The surface covered by this binder was a patchwork of helices and loops, with nonpolar side chains lying beside charged ones. It belonged to a bacterial ABC-type transport auxiliary lipoprotein component domain-containing protein, and the binder was a nanobody. All structures and binding effects here were computed, not observed.

The target sequence was: MKNRARFGNISWAFLLTVFFVAACSTTSPVAYYTLNTLPEMQQEIPAAVMDDTLAIGVGPVEFPKFLDRPQIVTRKSQNQIQVSEFHRWAGSFPGDFSRVLAKNISILLPTDRVAVYPWGEQFSPTYRIKLNVEQFDGRLGERVVLEVTWMVTDQEGTNKLLVRKSLIEEPVSEKNYEALVVAESNALATLSRTIVEEIRRLGK

The starting nanobody, our first baseline, was: EVQLVESGGGLVQAGGSLRLSCVASGIDYDLWYMAWYRQPPGNERDWVATILRDKTYYADSVKGRFTVSRDNAKNTLYLQMNSLEPEDTATYYCWDNLYRIWGQGTLVTVSS

Modelled complex:
Amino acid sequence: MKNRARFGNISWAFLLTVFFVAACSTTSPVAYYTLNTLPEMQQEIPAAVMDDTLAIGVGPVEFPKFLDRPQIVTRKSQNQIQVSEFHRWAGSFPGDFSRVLAKNISILLPTDRVAVYPWGEQFSPTYRIKLNVEQFDGRLGERVVLEVTWMVTDQEGTNKLLVRKSLIEEPVSEKNYEALVVAESNALATLSRTIVEEIRRLGK
Amino acid sequence: EVQLVESGGGLVQAGGSLRLSCVASGIDYDLWYMAWYRQPPGNERDWVATILRDKTYYADSVKGRFTVSRDNAKNTLYLQMNSLEPEDTATYYCWDNLYRIWGQGTLVTVSS
């Protein structure tokens, strides 16, 4: 008659073991994101179609400290943010911003002579672009807001050629982080176009 | 809102000429980097010609016969097509590099 009690105890031990394994298997992996650049055209355009009169220095770029973190930040209300544990930037968000902005500018002018701050002594920009990001966040399934003050200077950074404020809103097509990052990339593409428009006017 | 609208397509005999227009609206800057593409019936879109500032570039198949130009006062890109051949039959599209947009296209049919 004691063998049924031992089966009950073994059954509880198996149930506890299965519970541990199931608990471990429910852990969600962390997803890592980068901002997207504009696509390059796949055309029979000669590789020498470049504007060789312009060299652009991108940066420095100032960010709010709460956005300068590995976790993707979303907006809950005007005064409240949410910080994601499972959705992260693959690198530095300000660094990714600068990289993508520089790449977009190189595509849009076009020119290969674009560098991100700090650049080496051998790079001599025609124009320097300094940026102060005031807001770059959004809500899942709603929109992203990019608010930035930016300035174009001469090579030395001493002669202010123009100052602009840009307020850009992009829809977030779905309630997920992939769509949020796409919208943020679209906002950055719009900023890139706005900057290139002004640079083209200066070059007149 | 930036839009490109092509016009000037139609039916023309081989050896004839057409001038295509692409009017850009919703912009307040000079047309800087723009291109013409064409899509022959049942085929992919092929590059035809590019203007970048003061420089022009042409596909080998149209070099010497086609000329791209612009009038910034009218925000208009042109494609002058001379010595047209039946192989030039396609829908012609305007492309703006800054906004990364296409026009709706204009059909050119070259008959023998």
């Amino acid at each position: 008659m004691k063998n049924r009690a031992r089966f009950g105890n073994i059954s509880w031990a198996f149930l506890l073991t299965v519970f541990f394994v199931a608990a471990c298997s429910t852990t969600s992996p962390v997803a890592y994101y980068t901002l997207n650049t504009l696509p390059e055209m796949q055309q029979e355009i000669p590789a020498a179609v470049m504007d060789d009169t312009l060299a652009i220095g991108v940066g420095p770029v100032e960010f709010p400290k709460f956005l300068d973190r590995p976790q993707i930040v979303t907006r809950k209300s005007q005064n409240q943010i949410q910080v994601s544990e499972f959705h992260r930037w693959a690198g530095s968000f300000p660094g990714d911003f600068s990289r993508v902005l520089a790449k977009n500018i190189s595509i849009l002018l076009p020119t290969d002579r674009v560098a991100v701050y700090p650049w080496g002594e051998q790079f001599s920009p025609t124009y320097r672009i300094k940026l102060n990001v005031e807001q770059f966040d959004g809500r899942l399934g709603e929109r992203v807001v990019l608010e930035v003050t930016w300035m174009v200077t001469d090579q030395e950074g001493t002669n202010k050629l123009l100052v602009r404020k840009s307020l850009i809103e992009e829809p977030v097509s779905e309630k997920n982080y992939e769509a949020l990052v796409v919208a943020e990339s679209n906002a950055l593409a719009t900023l890139s176009r706005t900057i290139v428009e002004e640079i083209r006017r200066l070059g007149k | 809102e930036v839009q490109l609208v092509e016009s000037g397509g139609g039916l023309v005999q081989a050896g004839g000429s057409l001038r295509l227009s692409c009017v850009a609206s919703g912009i307040d800057y000079d047309l800087w980097y723009m291109a013409w593409y064409r899509q022959p019936p049942g085929n992919e879109r092929d590059w035809v010609a590019t203007i970048l500032r003061d420089k022009t570039y042409y596909a080998d198949s149209v070099k010497g016969r086609f000329t791209v130009s612009r009038d910034n006062a009218k925000n208009t890109l042109y494609l002058q097509m001379n010595s047209l051949e039946p192989e030039d039959t396609a829908t012609y599209y305007c492309w703006d590099n800054l906004y990364r947009i296409w026009g709706q296209g204009t059909l050119v049919t070259v008959s023998s």

Numbering ran sequentially along each chain, without any antibody scheme, and every edit was on the binder.

The first candidate, L98F in CDR3, was predicted to weaken recognition of the target. The leucine had rested against target L108, R193, V196 and E197. Phenylalanine reached R200 and hydrogen-bonded to R193 through its backbone, but left L108, while binder Y99 lost its hydrogen bond to target E197. The ring perhaps fitted this spot less well.

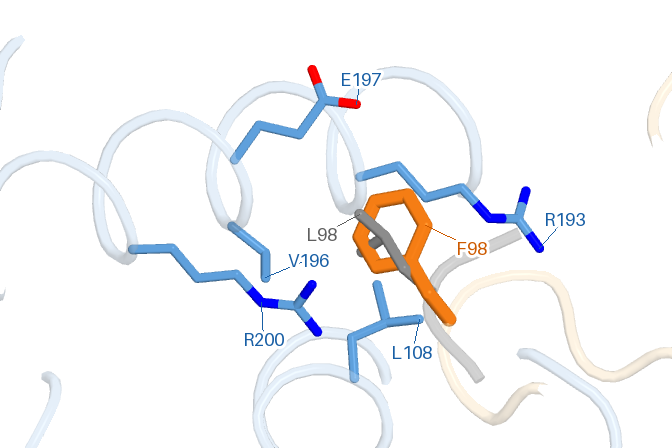
L98F is shown near target L108, R193, V196, E197 and R200, with the old side chain gray, the new one orange and target residues blue. These views use one predicted model apiece and draw its polar contacts as dashes; the text counts only contacts that most of the models share.

Next door, the binder bearing Y99F was expected to hold about as well as the baseline. The ring still lay against target R193, but without its hydroxyl it could not hydrogen-bond to E197. That bond apparently mattered little.

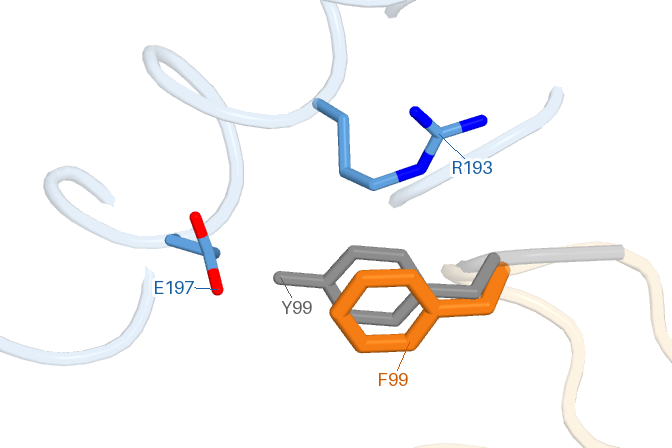
Y99F is shown with target R193 and E197.

For T50F in CDR2, predicted affinity improved. Threonine had made no lasting contact, whereas phenylalanine met target I45, P46 and V49, probably burying an unused nonpolar patch. Binder Y37 also gained a hydrogen bond to the backbone of target E44. This candidate became the baseline.

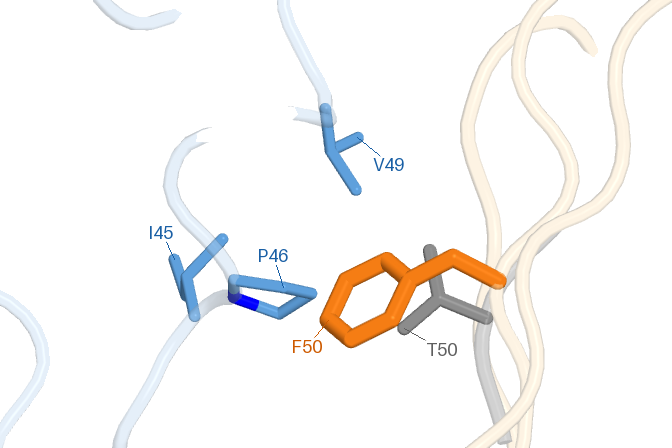
T50F is shown with target I45, P46 and V49.

R53K/R100L helped binding in the model. In CDR2, position 53 traded a salt bridge with target D51 and a hydrogen bond to T53 for a hydrogen bond to the backbone of G203. In CDR3, R100 had bonded to the backbone of target P39, while leucine nestled against L38, P39, I107 and L108. Those nonpolar neighbours plausibly suited leucine, though neither edit was tested alone. Both were carried forward.

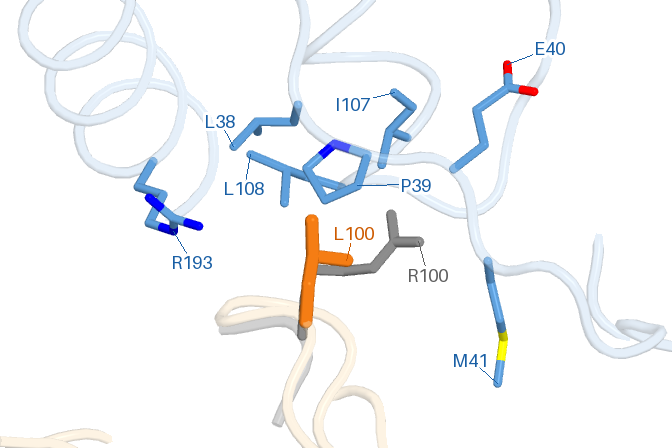
R100L is shown with target L38, P39, I107 and L108 among the surrounding residues.

The Y33V/Y99L pair reduced computed affinity. In CDR1, Y33 had spanned target V49, L109 and P110, but valine reached only V49. L99 merely grazed target R193, and binder W32 slipped off target L109, P110 and R200. Thinner coverage of the nonpolar surface was a possible cause, and the baseline stayed.

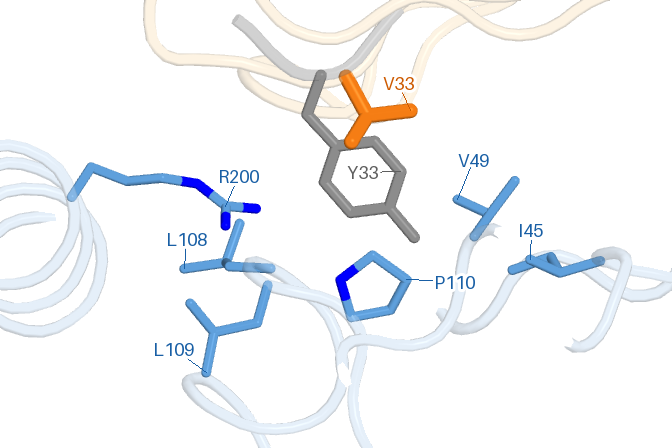
Y33V is shown with target V49, L109, P110 and nearby residues.

With F50Y/Y99R, recognition was predicted to deteriorate sharply. Y50 kept target P46 and V49 but lost I45, and R99 hardly met target R193. The whole binder shifted, and its W32 again left target L109, P110 and R200. A hydroxyl on a greasy patch, or one arginine facing another, could have been responsible.

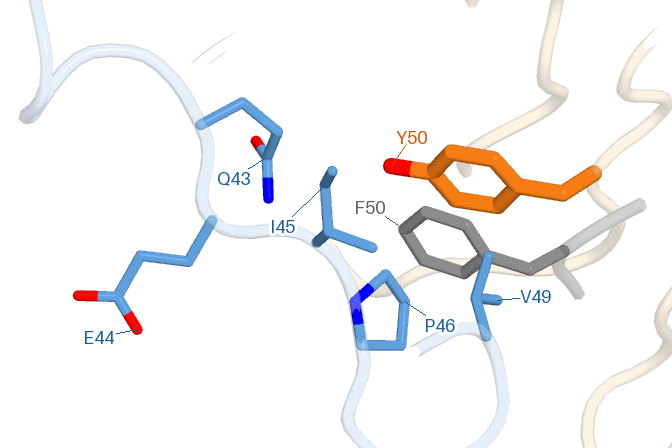
F50Y is shown with target I45, P46, V49 and their neighbours.

The binder bearing Y29R/L52V was expected to stick better than the baseline. In CDR1, Y29 had only brushed target R200, whereas arginine lay along E197 and formed a salt bridge with it. In CDR2, valine kept the leucine's contact with target P110 and added V49. Binder Y33 and L98 also picked up target L108. Charge pairing and a snugger fit may both have contributed, and this became the baseline.

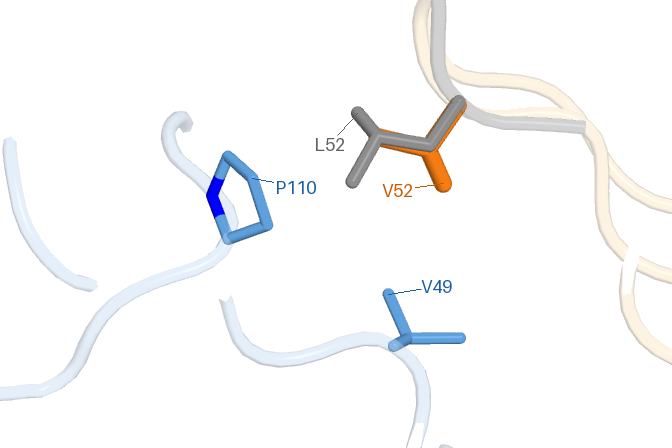
L52V is shown with target V49 and P110.

Predicted affinity for F50L/Y99N was badly compromised. Leucine retained target V49 but gave up I45 and P46, and asparagine scarcely reached R193. Binder Y37 also lost its bond to the backbone of target E44. Leucine seemed too small to replace the ring, although this pair alone could not settle the cause.

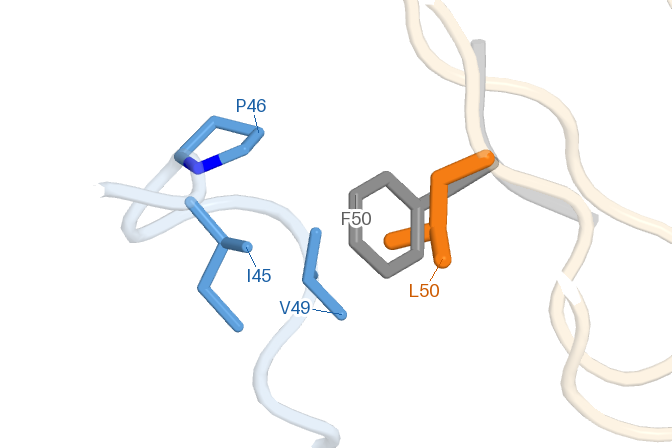
F50L is shown with target I45, P46 and V49.

W32Y/F50T greatly hindered modelled binding. The tryptophan had bridged target L109, P110, V196 and R200, while tyrosine touched only R200. Threonine at position 50 kept only target V49. Shrinking both side chains probably uncovered two nonpolar patches at once.

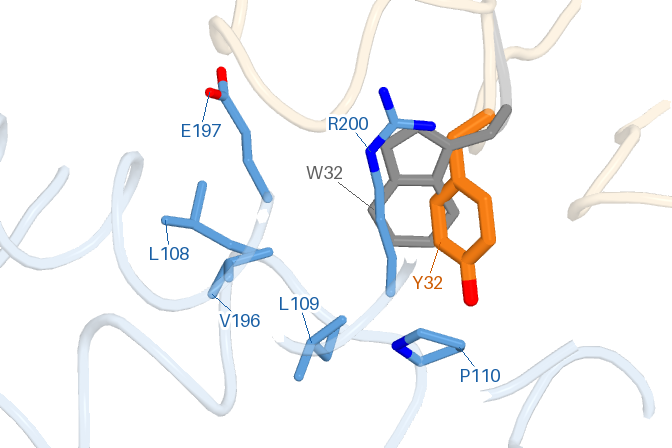
W32Y is shown with target L109, P110, V196, R200 and nearby residues.

The R29Y/W32I combination cut predicted affinity steeply. Tyrosine lost the salt bridge with target E197, and isoleucine held only R200 of the tryptophan's former partners. Losing either the charge or the broad ring could have explained the drop.

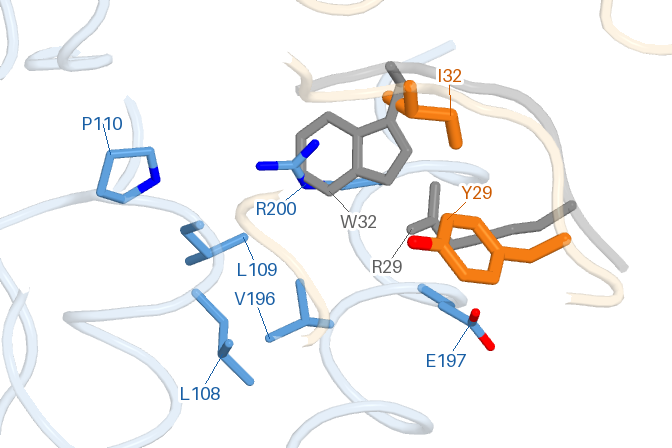
R29Y/W32I is shown with target L109, P110, V196, E197 and R200 among the residues drawn.

With R29K/W95I, computed recognition fell a long way. Lysine preserved the salt bridge with target E197, but no longer lay along that residue and sat near the similarly charged R201. In CDR3, isoleucine still touched target M41, as tryptophan had, while binder N97 lost its bond to the backbone of target I107. Keeping the positive charge was evidently not enough here, but the two edits could not be separated.

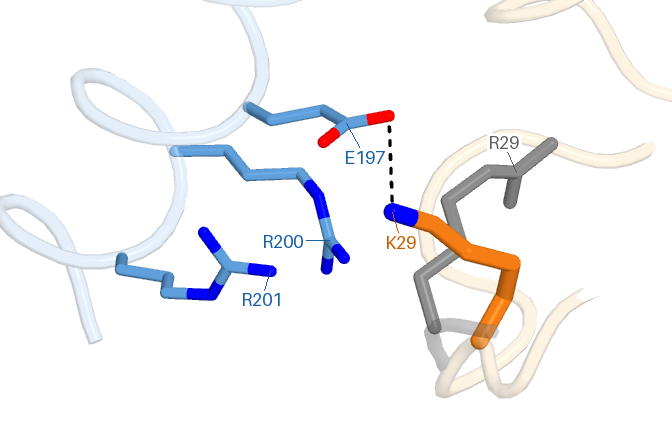
R29K is shown with target E197, R200 and R201.

The binder bearing Y57M/Y99N was predicted to hold about as well as the baseline, which was kept. In CDR2, methionine covered target A48 and V49 just as tyrosine had, and N99 again largely let go of target R193. Since Y99N was tolerated here, F50L became the likelier cause of the earlier F50L/Y99N loss.

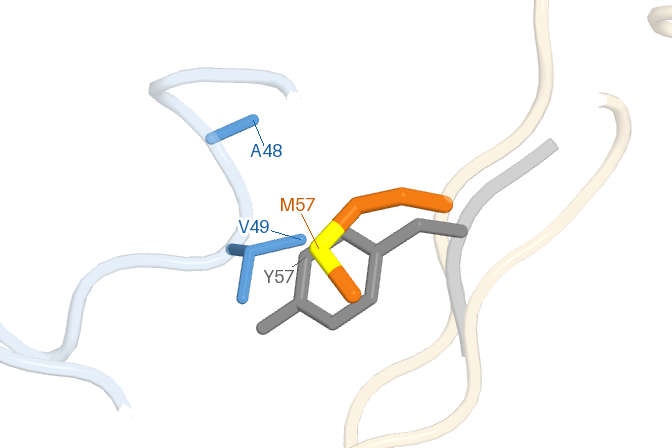
Y57M is shown with target A48 and V49.

For Y33W/N97G, expected affinity was essentially unaltered. Tryptophan kept the tyrosine's contacts with target V49, L108, L109 and P110, and added I45. Position 97 exchanged a hydrogen bond to the backbone of target I107 for one from its own backbone to R200. Binder L98 lost target L108 and V196, so gains and losses may have cancelled. Neither edit was kept.

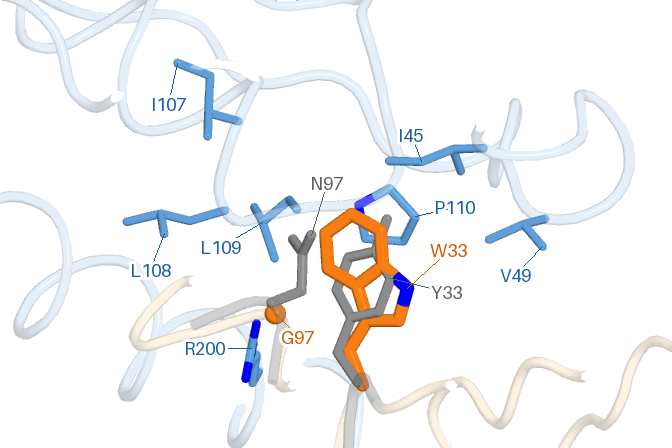
Y33W/N97G is shown with target I45, V49, I107, R200 and neighbouring residues.

R29F strongly hindered predicted binding. Arginine's salt bridge with target E197 vanished, and phenylalanine found no stable partner. Binder W32 also came away from target L109 and P110. As a lone edit, this suggested that the arginine both paired with the acid and helped to seat CDR1.

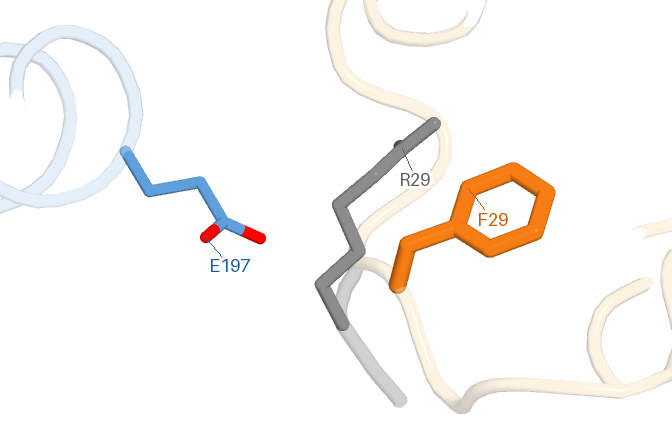
R29F is shown with target E197.

The Y33F edit was roughly neutral for computed affinity. Phenylalanine lost target V49 but stayed on L108, L109 and P110, suggesting that the ring mattered more than the hydroxyl. The baseline remained.

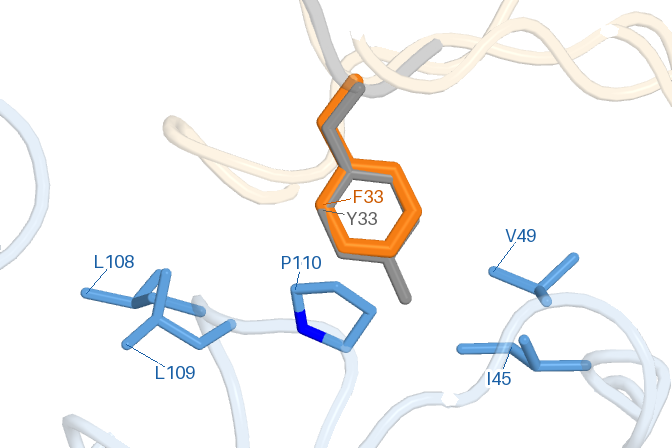
Y33F is shown with target V49, L108, L109, P110 and nearby I45.

The best design overall therefore carried Y29R/T50F/L52V/R53K/R100L. It was predicted to bind far better than the start, with a confidently modelled interface.

Its sequence was: EVQLVESGGGLVQAGGSLRLSCVASGIDRDLWYMAWYRQPPGNERDWVAFIVKDKTYYADSVKGRFTVSRDNAKNTLYLQMNSLEPEDTATYYCWDNLYLIWGQGTLVTVSS

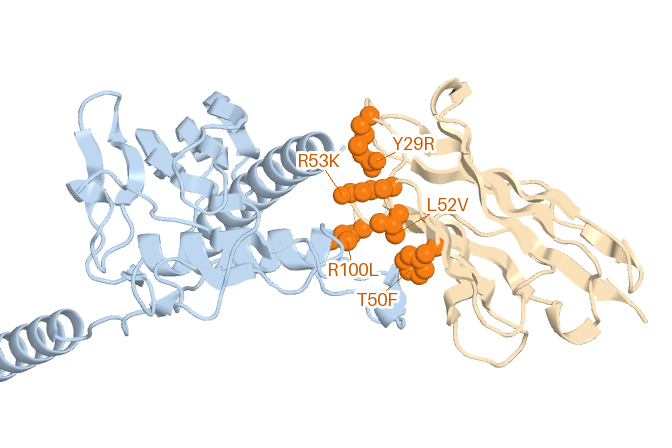
The final complex is shown with the target pale blue, the binder pale orange and the side chains that differ from the start as orange spheres.

So what did this target want? The predictions favored broad nonpolar coverage with one well-placed charge: binder F50 over target I45, P46 and V49, and binder R29 against target E197. Lone edits supported both choices. Paired edits pointed, less certainly, to keeping binder W32 across target L109, P110 and V196, an aromatic ring at binder 33, and W95 against target M41. They also favored binder L100 against target L38, P39, I107 and L108, and V52 beside target V49 and P110. Binder positions 57 and 99 appeared more forgiving.

The predictions argued against phenylalanine in place of binder L98 and against an uncharged ring at 29. Candidates that shrank 32 or 33, or replaced F50 with a smaller or more polar side chain, also fared worse, though always alongside another edit.